# An antibody Fv against a wheat NB-ARC domain-containing protein

The target was an NB-ARC domain-containing protein from Triticum (wheat), and the sequence used may be just one domain of it. The binding site comprised an extended loop and a nearby helix, together with the short loop following that helix.

Target sequence: MGLLFVPICNHLSSSLTLLGFSGNQEMERFTKEQEDALHLLVYLQKLKFIDFSKLQSFPAGLQKLTNLKELSVYSCPVVRSLPEDGLPKSLQELNVKYCGNSELKQQCEGLVGIIPNIRL

Starting Fv: VH: QVQLLESGGGLVQPGGSLRLSCAASGFTFDDYFMSWVRQAPGKGLEWVSGISRKRGTTYYADSVKGRFTISRDNSKNTLYLQMNSLRAEDTAVYYCAREEISVTGISYLDYWGQGTLVTVSS VL: QSVLTQPPSASGTPGQRVTISCSGSSSNIGRRDVSWYQQLPGTAPKLLIYKNNERPSGVPDRFSGSKSGTSASLAISGLQSEDEADYYCSAYRFSKFRFVFGGGTKLTVL

Predicted structure:
């Protein structure tokens, strides 16, 4: 999560295509500063959050990542809904496996046929 | 030319059941989300239920959840609303509507049928 | 369970510009696109404006929409007698796949 810091992401923004984070046991939500930093990564194609035990929501503004092909929020048991701001049009794969509730699964099922590959 | 034609409305007693149909033509039916929207006499519009593309995941307003069931038969280009345990407050014109949706969170109801009247009265 | 608030009525004379407001909250209008529907007397609603300010084919450019903060507005320039109708704003809850409508505004052309 230290990489979600505006000076670092501004430096990496022209080159970074894959970003993954794993094993965070404390984080409940993204801060606005972390979201702002993430939005600088305009060439990002793959974004992964794995094993965030307390994370309650997707980061805001994901629709701004116009090159994003793959989004994984994997083993994040208390993420309960898709982001209200929507997802990027470019998205080819959405992975929400081992996330903890029927409401998120029902929402993702509604996007079958709009997002080519949805892993539930 | 997109066309939506509702049928199956009528008079029914409280506690009764009724099944509405919406025949669709002029578009690839199974590629679209579909909704039911109702309007009580002299009142505004109330979204009732929606169904996603293909076989369809279903969504309901709190006021009808557990009593109404939306479904679709893509081979017949037909949307259904099964209404059970009807109450006087369910009296309304029921509209079938086609939904445009994108993953960016944009949605709107671009074509509407003419509606069918359901009256729930003793 | 968000509520969209519209004035219950509006009026104007032919040729005038009228506006119809739609007030919401940060959880609905503030984060979402607004659509507008026209319902002529005795008819079904039809889509008038989507994506805050886009018009579907066949809707005259004298109809326009805007959004600022938690409020949206429908403007009708060059008002005509045929514009007498009920007008509804709507927002969409993407995380719930649900529509919310305003209470409607009855526009009278004097």
């Amino acid at each position: 999560m230290g990489l979600l810091f505006v000076p670092i992401c501004n430096h990496l923004s022209s080159s970074l295509t894959l970003l993954g984070f794993s094993g965070n046991q404390e984080m409940e939500r993204f801060t606005k500063e972390q979201e702002d930093a993430l939005h600088l990564l305009v060439y990002l194609q793959k974004l992964k959050f794995i094993d965030f035990s307390k994370l309650q929501s997707f980061p805001a503004g994901l629709q701004k990542l116009t090159n994003l092909k793959e989004l994984s929020v994997y083993s994040c048991p208390v993420v309960r809904s898709l982001p209200e701001d929507g997802l990027p049009k470019s998205l080819q794969e959405l992975n929400v496996k081992y996330c903890g509730n029927s409401e998120l699964k029902q929402q993702c099922e509604g996007l079958v046929g709009i997002i080519p590959n949805i892993r539930l | 030319q997109v066309q939506l034609l509702e049928s199956g409305g009528g008079l029914v007693q409280p506690g009764g059941s009724l099944r509405l149909s919406c025949a669709a033509s002029g578009f690839t039916f199974d590629d679209y989300f579909m909704s039911w929207v109702r309007q009580a006499p002299g009142k505004g519009l109330e979204w009732v239920s929606g169904i996603s593309r293909k076989r369809g995941t279903t969504y309901y307003a709190d006021s009808v959840k557990g009593r109404f069931t939306i479904s679709r038969d893509n081979s017949k280009n037909t949307l259904y609303l099964q209404m059970n345990s009807l109450r006087a407050e369910d009296t309304a014109v029921y509209y079938c509507a086609r939904e445009e949706i994108s993953v960016t969170g944009i949605s709107y109801l671009d074509y509407w049928g003419q509606g069918t009247l359901v009256t729930v009265s003793s | 369970q968000s509520v969209l608030t519209q004035p219950p009525s509006a009026s104007g004379t032919p040729g005038q510009r009228v506006t119809i407001s739609c007030s919401g909250s940060s959880s609905n209008i503030g984060r979402r696109d607004v659509s507008w529907y026209q319902q002529l007397p005795g008819t079904a609603p039809k889509l008038l404006i989507y994506k805050n300010n886009e018009r579907p084919s066949g809707v005259p450019d004298r109809f326009s929409g805007s959004k600022s903060g938690t409020s949206a507005s429908l403007a009708i320039s060059g008002l005509q007698s045929e514009d007498e109708a009920d007008y509804y704003c709507s927002a969409y809850r993407f995380s719930k796949f649900r529509f919310v409508f305003g209470g409607g505004t009855k526009l009278t052309v004097l």

All structures and binding effects described here were computed, not measured. H: and L: mark the binder's heavy and light chains, numbered sequentially along each chain, and residues without a prefix belong to the target. Each step was built on the baseline, the best design up to that point.

## CDR-L3 and the heavy-chain loops

Step 1 was L:F99→H, at a CDR-L3 position with no persistent target contact. With histidine introduced, binding was predicted to improve, and the variant became the baseline. Histidine made no lasting contact either, so the contacts did not explain the gain.

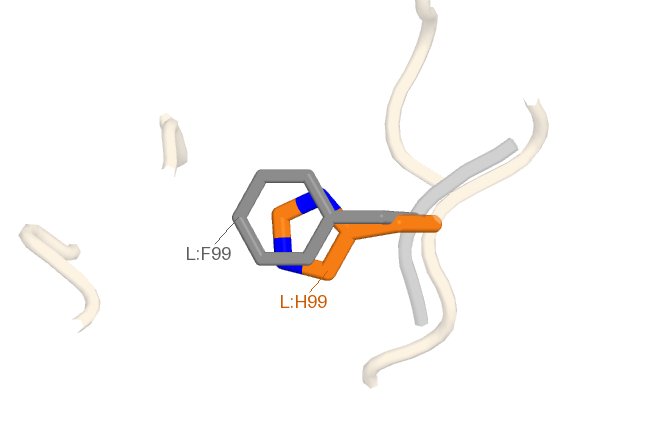
L:F99→H, with no target residue near enough to draw; close-ups show old side chains in gray, new ones in orange and target residues in blue. Dashes in these pictures mark polar contacts in a single prediction; the discussion ignores those that don't recur across predictions.

Step 2 combined H:T57→S + H:Y59→Q + H:G105→T. H:T57 and H:Y59 lay against Q106, the tyrosine also hydrogen-bonding to its backbone, while H:G105 grazed G86. Benchmarked against the baseline, the variant ranked far lower for predicted binding and was dropped. It could not be placed reliably on the target, and no single substitution could be blamed.

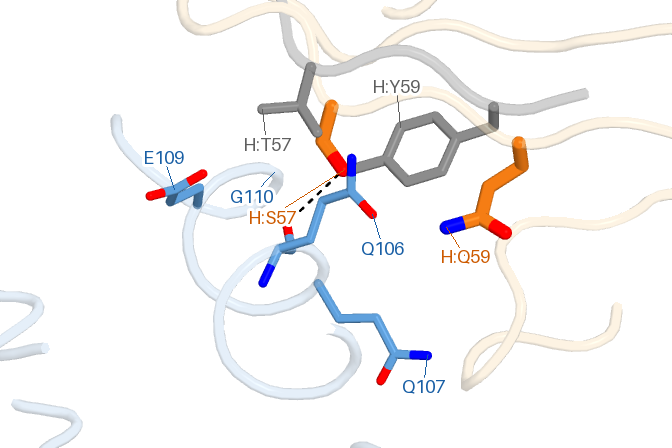
H:T57→S + H:Y59→Q beside Q106, Q107, E109 and G110.

Step 3, H:R53→N, replaced a CDR-H2 arginine that rested on G113 and I114 and hydrogen-bonded to the G113 backbone. Adding it was expected to tighten binding, and it was carried forward. Asparagine only brushed G110, G113 and I114, but H:K54 now reached G113 and H:R55 reached V112, while H:Y59 let go of Q106. The shorter side chain may have let its neighbours settle against the end of the helix.

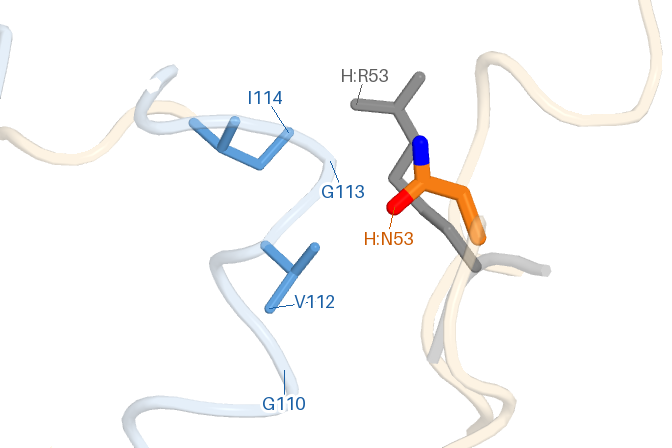
H:R53→N near G110, V112, G113 and I114.

## Along the target's extended loop

Step 4, H:G105→H, put a ring in place of the CDR-H3 glycine that skimmed G86. The prediction was that binding would be severely compromised, so glycine stayed. Histidine lay against D85 and hydrogen-bonded to its backbone, but L:F94 and L:S95 lost their backbone hydrogen bonds to E84. The added bulk probably disturbed the fit between the target loop and CDR-L3.

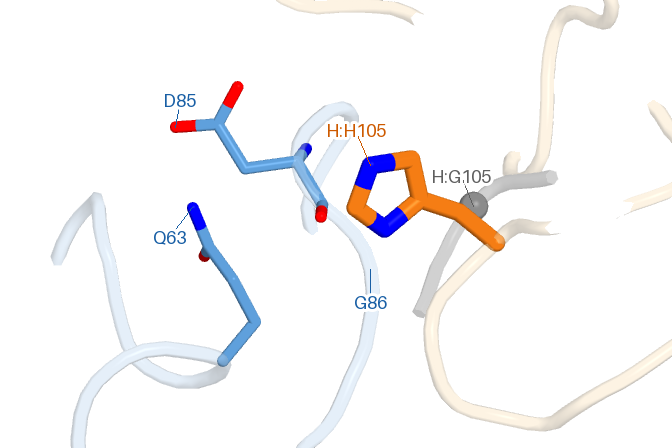
H:G105→H with Q63, D85 and G86.

Step 5 was L:S95→T. The serine hydrogen-bonded to E84 and Q107 through its backbone and to E84 through its side chain. The predicted binding outlook was positive, and threonine joined the baseline. It kept the Q107 bond and nestled against L82 and E84, although hydrogen bonds from L:F94 to E84 and H:T58 to Q106 disappeared. Threonine's extra methyl group plausibly filled space beside L82 without sacrificing the hydroxyl.

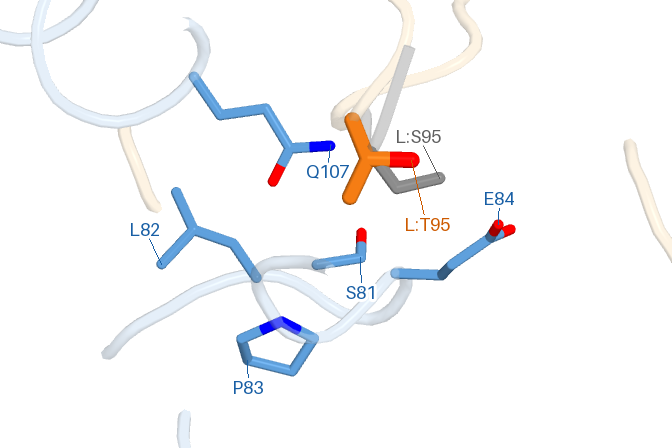
L:S95→T among S81, L82, P83, E84 and Q107.

Step 6 brought H:E99→Q + H:I101→L + H:V103→I into CDR-H3. H:E99 had no consistent contact, and H:I101 leaned on I114. H:V103 paired backbone to backbone with L87 and sat among L87, L111, I114 and I115. With these introduced, modelled binding improved, and all three were kept.

H:Q99 remained out of contact, and H:L101 only grazed L111 and I114. H:I103 preserved the backbone pairing and traded L111 for P88 and K89. A slightly larger aliphatic side chain may have suited this hydrophobic patch, but the credit belonged to the set.

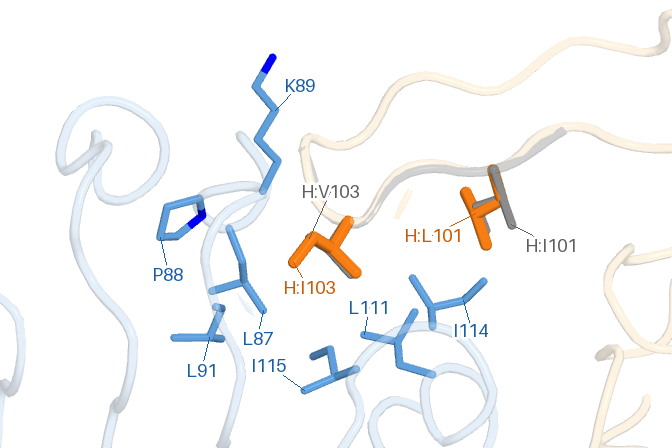
H:V103→I + H:I101→L beside L87, P88, K89, L111, I114 and I115.

## The acidic pair and the helix face

Step 7 was H:F33→I + H:L101→I + L:R32→N. H:F33 rested on I114, and H:L101 lightly touched L111 and I114. L:R32 lay along E84, forming a salt bridge and a hydrogen bond to its backbone. Against the baseline, the variant ranked far lower for predicted binding and was rejected. H:I101 regained I114, but H:I33 hardly reached it, H:I103 lost it, and L:N32 only brushed E84. Looser contact in both regions may have contributed.

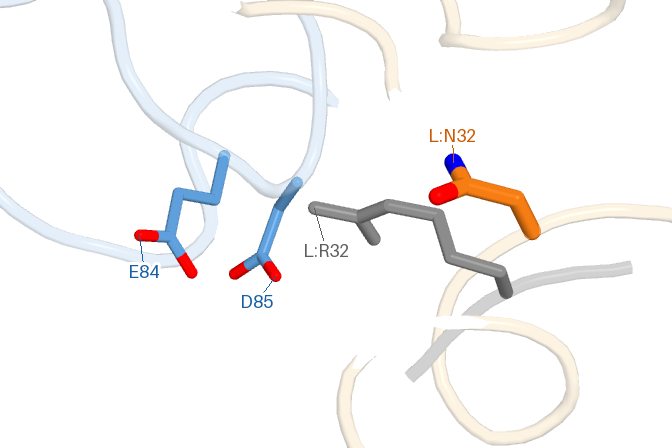
L:R32→N next to E84 and D85.

Step 8, H:S52→Y, enlarged a CDR-H2 serine that sat against G110. Adding tyrosine was expected to make binding much weaker, and it was not kept. The ring still touched G110, and H:Y59 even recovered its bond to Q106, so the contacts offered no clear explanation. Glycine lets a partner approach a helix closely, and a large ring may have hindered that approach.

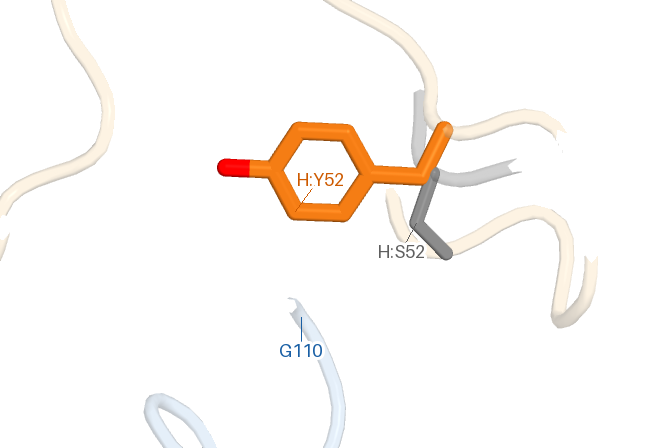
H:S52→Y facing G110.

Step 9 combined H:T58→S + L:R31→K + L:F94→V. H:T58 grazed Q106, and L:R31 formed a salt bridge with D85. L:F94 covered E84, G86 and L111, with its backbone hydrogen-bonded to E84. Binding was predicted to be badly impaired, and the baseline stood. No trustworthy bound arrangement emerged. Removing the aromatic ring was the most drastic chemical change, making it a suspect, though it was not tested alone.

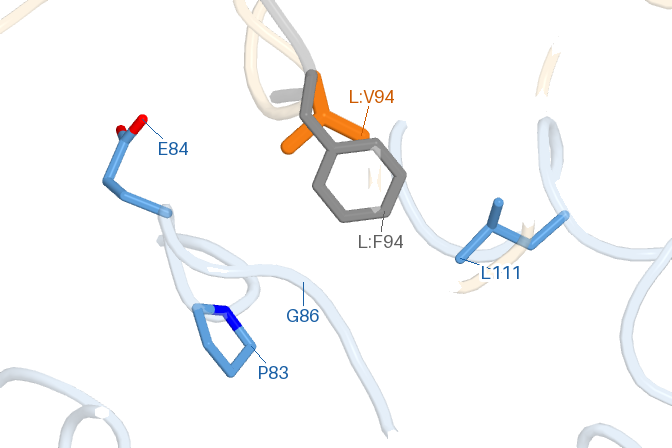
L:F94→V with P83, E84, G86 and L111.

## Between the loop and the helix

Step 10, H:G105→L, tried an aliphatic side chain at the glycine beside G86. The computed outlook for binding was strongly negative, and leucine was discarded. It contacted G86 and L111, but H:I103 lost both its backbone pairing and its packing with L87. Like histidine, leucine gained local contacts while backbone bonds nearby broke, suggesting that this position had little room for a side chain.

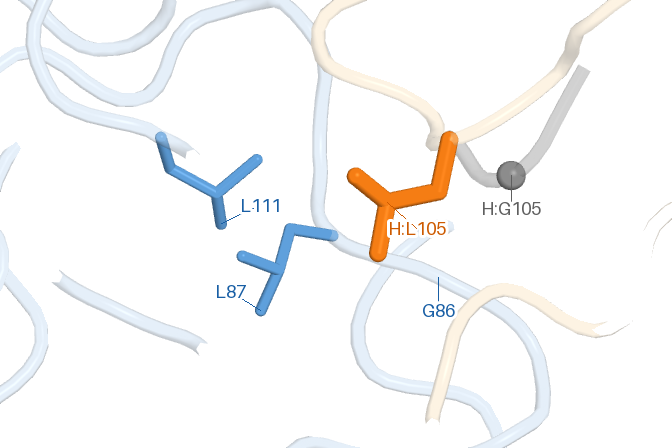
H:G105→L beside G86, L87 and L111.

Step 11 was the reversion L:T95→S. In this baseline, threonine fitted against L82, E84 and Q107 and hydrogen-bonded to the last two. With serine back, binding was predicted to weaken, so threonine remained. Serine kept the hydrogen bonds but lost the packing against L82 and Q107. This agreed with step 5 and supported the inference that the methyl group mattered.

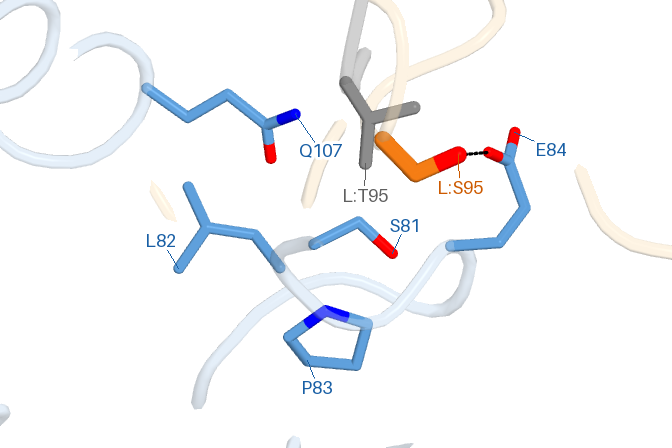
L:T95→S among S81, L82, P83, E84 and Q107.

Step 12 was H:T58→R + H:T104→A + L:T95→I. H:T58 skimmed Q106, H:T104 leaned on K89, and L:T95 bridged L82, E84 and Q107. Compared with the baseline, the variant ranked lower for predicted binding and was set aside. H:R58 still only grazed Q106, and H:A104 lost K89. L:I95 retained packing with L82 and E84 but none of the hydrogen bonds. Hydrophobic bulk alone may not have sufficed there, although the other substitutions clouded that reading.

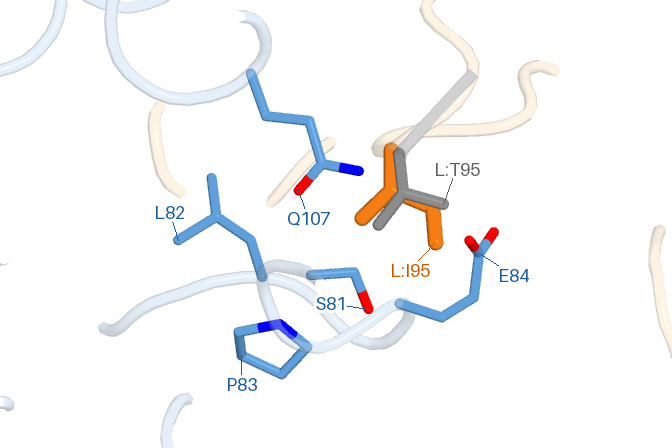
L:T95→I among S81, L82, P83, E84 and Q107.

## The light-chain loops and the I114 edge

Step 13, L:R32→Y, replaced the arginine that bonded to both the carboxylate and the backbone of E84. Adding tyrosine was expected to make little difference to binding, and the baseline was unchanged. The salt bridge vanished, but tyrosine kept the hydrogen bond to the E84 backbone, and L:R31 moved against E84. Positive charge therefore seemed dispensable here. Reach may have mattered more, since the shorter asparagine in step 7 had lost that bond.

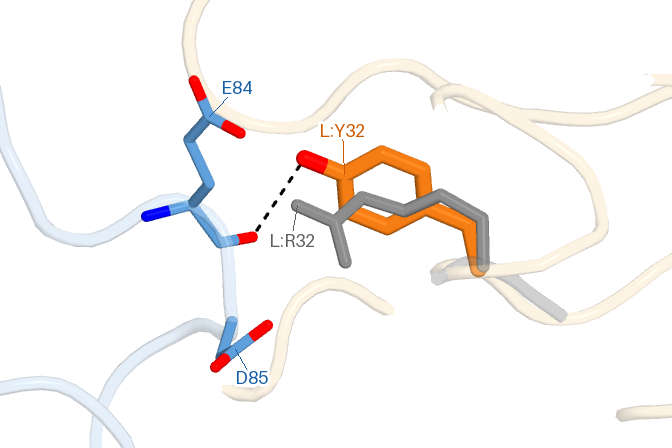
L:R32→Y next to E84 and D85.

Step 14, L:F97→I, changed a CDR-L3 phenylalanine lying across Q107 and L111. The model indicated that binding would be heavily compromised, so phenylalanine stayed. Isoleucine touched Q107 but no longer L111, and L:T95 lost L82. Hydrophobicity was apparently not enough, and the ring's length and flat face were probably needed to span this part of the helix.

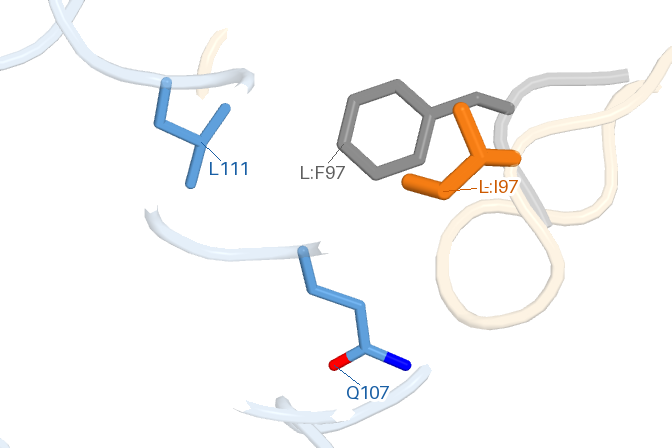
L:F97→I with Q107 and L111.

Step 15 combined H:L101→R + L:R31→Y + L:F94→L. H:L101 brushed L111 and I114, L:R31 paired with D85, and L:F94 spanned E84, G86 and L111. The predicted binding outlook was sharply negative, and the set was dropped. The binder's placement was too uncertain for contacts to be read. As in step 9, the L:F94 ring was gone, but a new charge beside hydrophobic residues or the change opposite D85 could also have hurt.

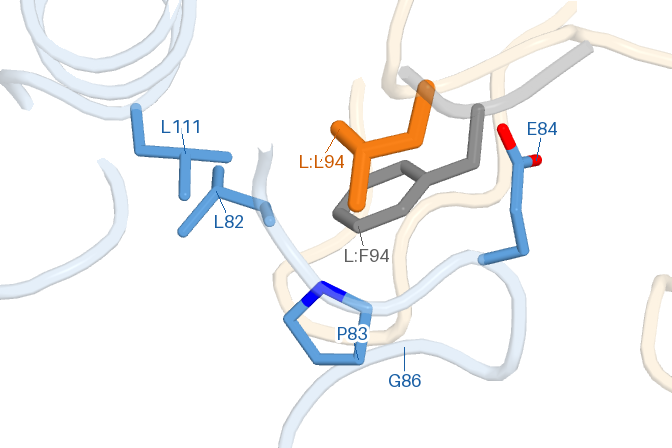
L:F94→L with L82, P83, E84, G86 and L111.

Step 16, H:F33→V, shortened the CDR-H1 residue resting on I114. With valine introduced, predicted binding stayed about the same, and it was not adopted. Valine scarcely reached I114, while H:L101 closed in on that residue and may have compensated. Losing this ring alone thus seemed unlikely to explain step 7.

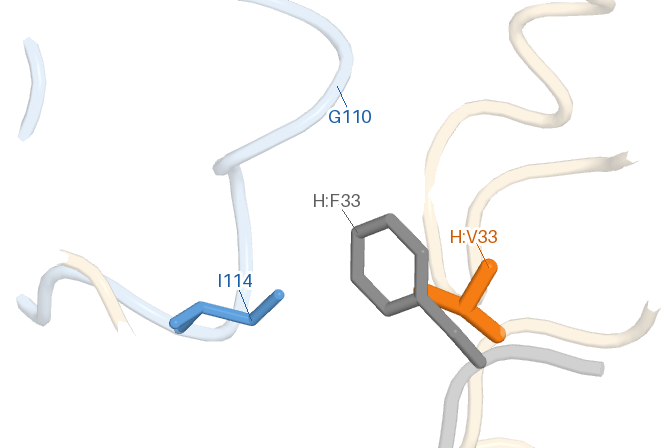
H:F33→V near G110 and I114.

Step 17 tested L:R31→K alone, at the arginine salt-bridged to D85. Benchmarked against the baseline, it ranked about equally for predicted binding, and arginine was retained. Lysine made no persistent contact, so the salt bridge apparently contributed little. This shifted suspicion in step 9 toward the other substitutions, particularly L:F94→V.

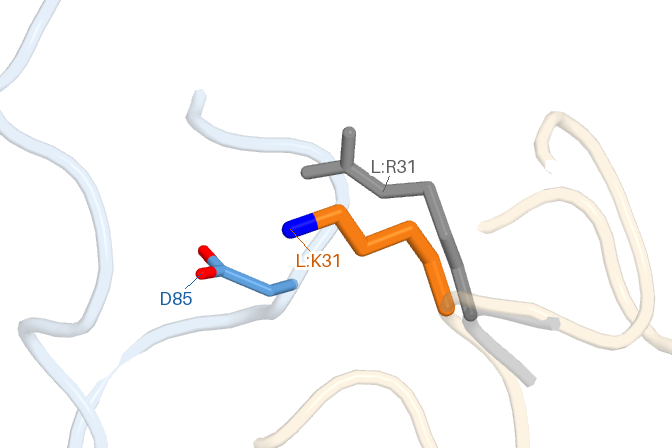
L:R31→K beside D85.

## The whole interface

The best design was the baseline established in step 6, carrying H:R53→N + H:E99→Q + H:I101→L + H:V103→I + L:S95→T + L:F99→H. Its predicted binding was far better than that of the starting Fv, and its interface was modelled with confidence.

Final Fv: VH: QVQLLESGGGLVQPGGSLRLSCAASGFTFDDYFMSWVRQAPGKGLEWVSGISNKRGTTYYADSVKGRFTISRDNSKNTLYLQMNSLRAEDTAVYYCARQELSITGISYLDYWGQGTLVTVSS VL: QSVLTQPPSASGTPGQRVTISCSGSSSNIGRRDVSWYQQLPGTAPKLLIYKNNERPSGVPDRFSGSKSGTSASLAISGLQSEDEADYYCSAYRFTKFRHVFGGGTKLTVL

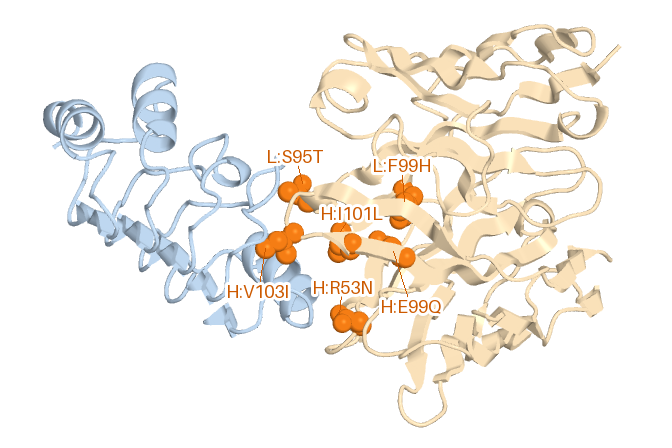
The final complex, with the target in pale blue, the binder in pale orange and side chains that differ from the start as orange spheres.

The predictions favored a binder that fitted closely against both the target's extended loop and its helix. On the light chain, that meant phenylalanine at L:97 to cover Q107 and L111, and threonine at L:95 to combine packing against L82 with hydrogen bonding to E84. An aromatic ring at L:94 also looked valuable, although it was only ever changed alongside other residues.

On the heavy chain, the favored designs had a branched aliphatic residue at H:103, among L87, I114 and I115, with its backbone paired to L87. They kept glycine at H:105 and a small serine at H:52, and preferred asparagine to arginine at H:53. The ring at H:33 and the salt bridges from L:31 and L:32 each appeared replaceable when changed singly.

The changes to avoid, by these predictions, were bulk opposite G86 or G110, loss of aromatic cover over L111, and new contacts gained at the cost of backbone hydrogen bonds to the target loop.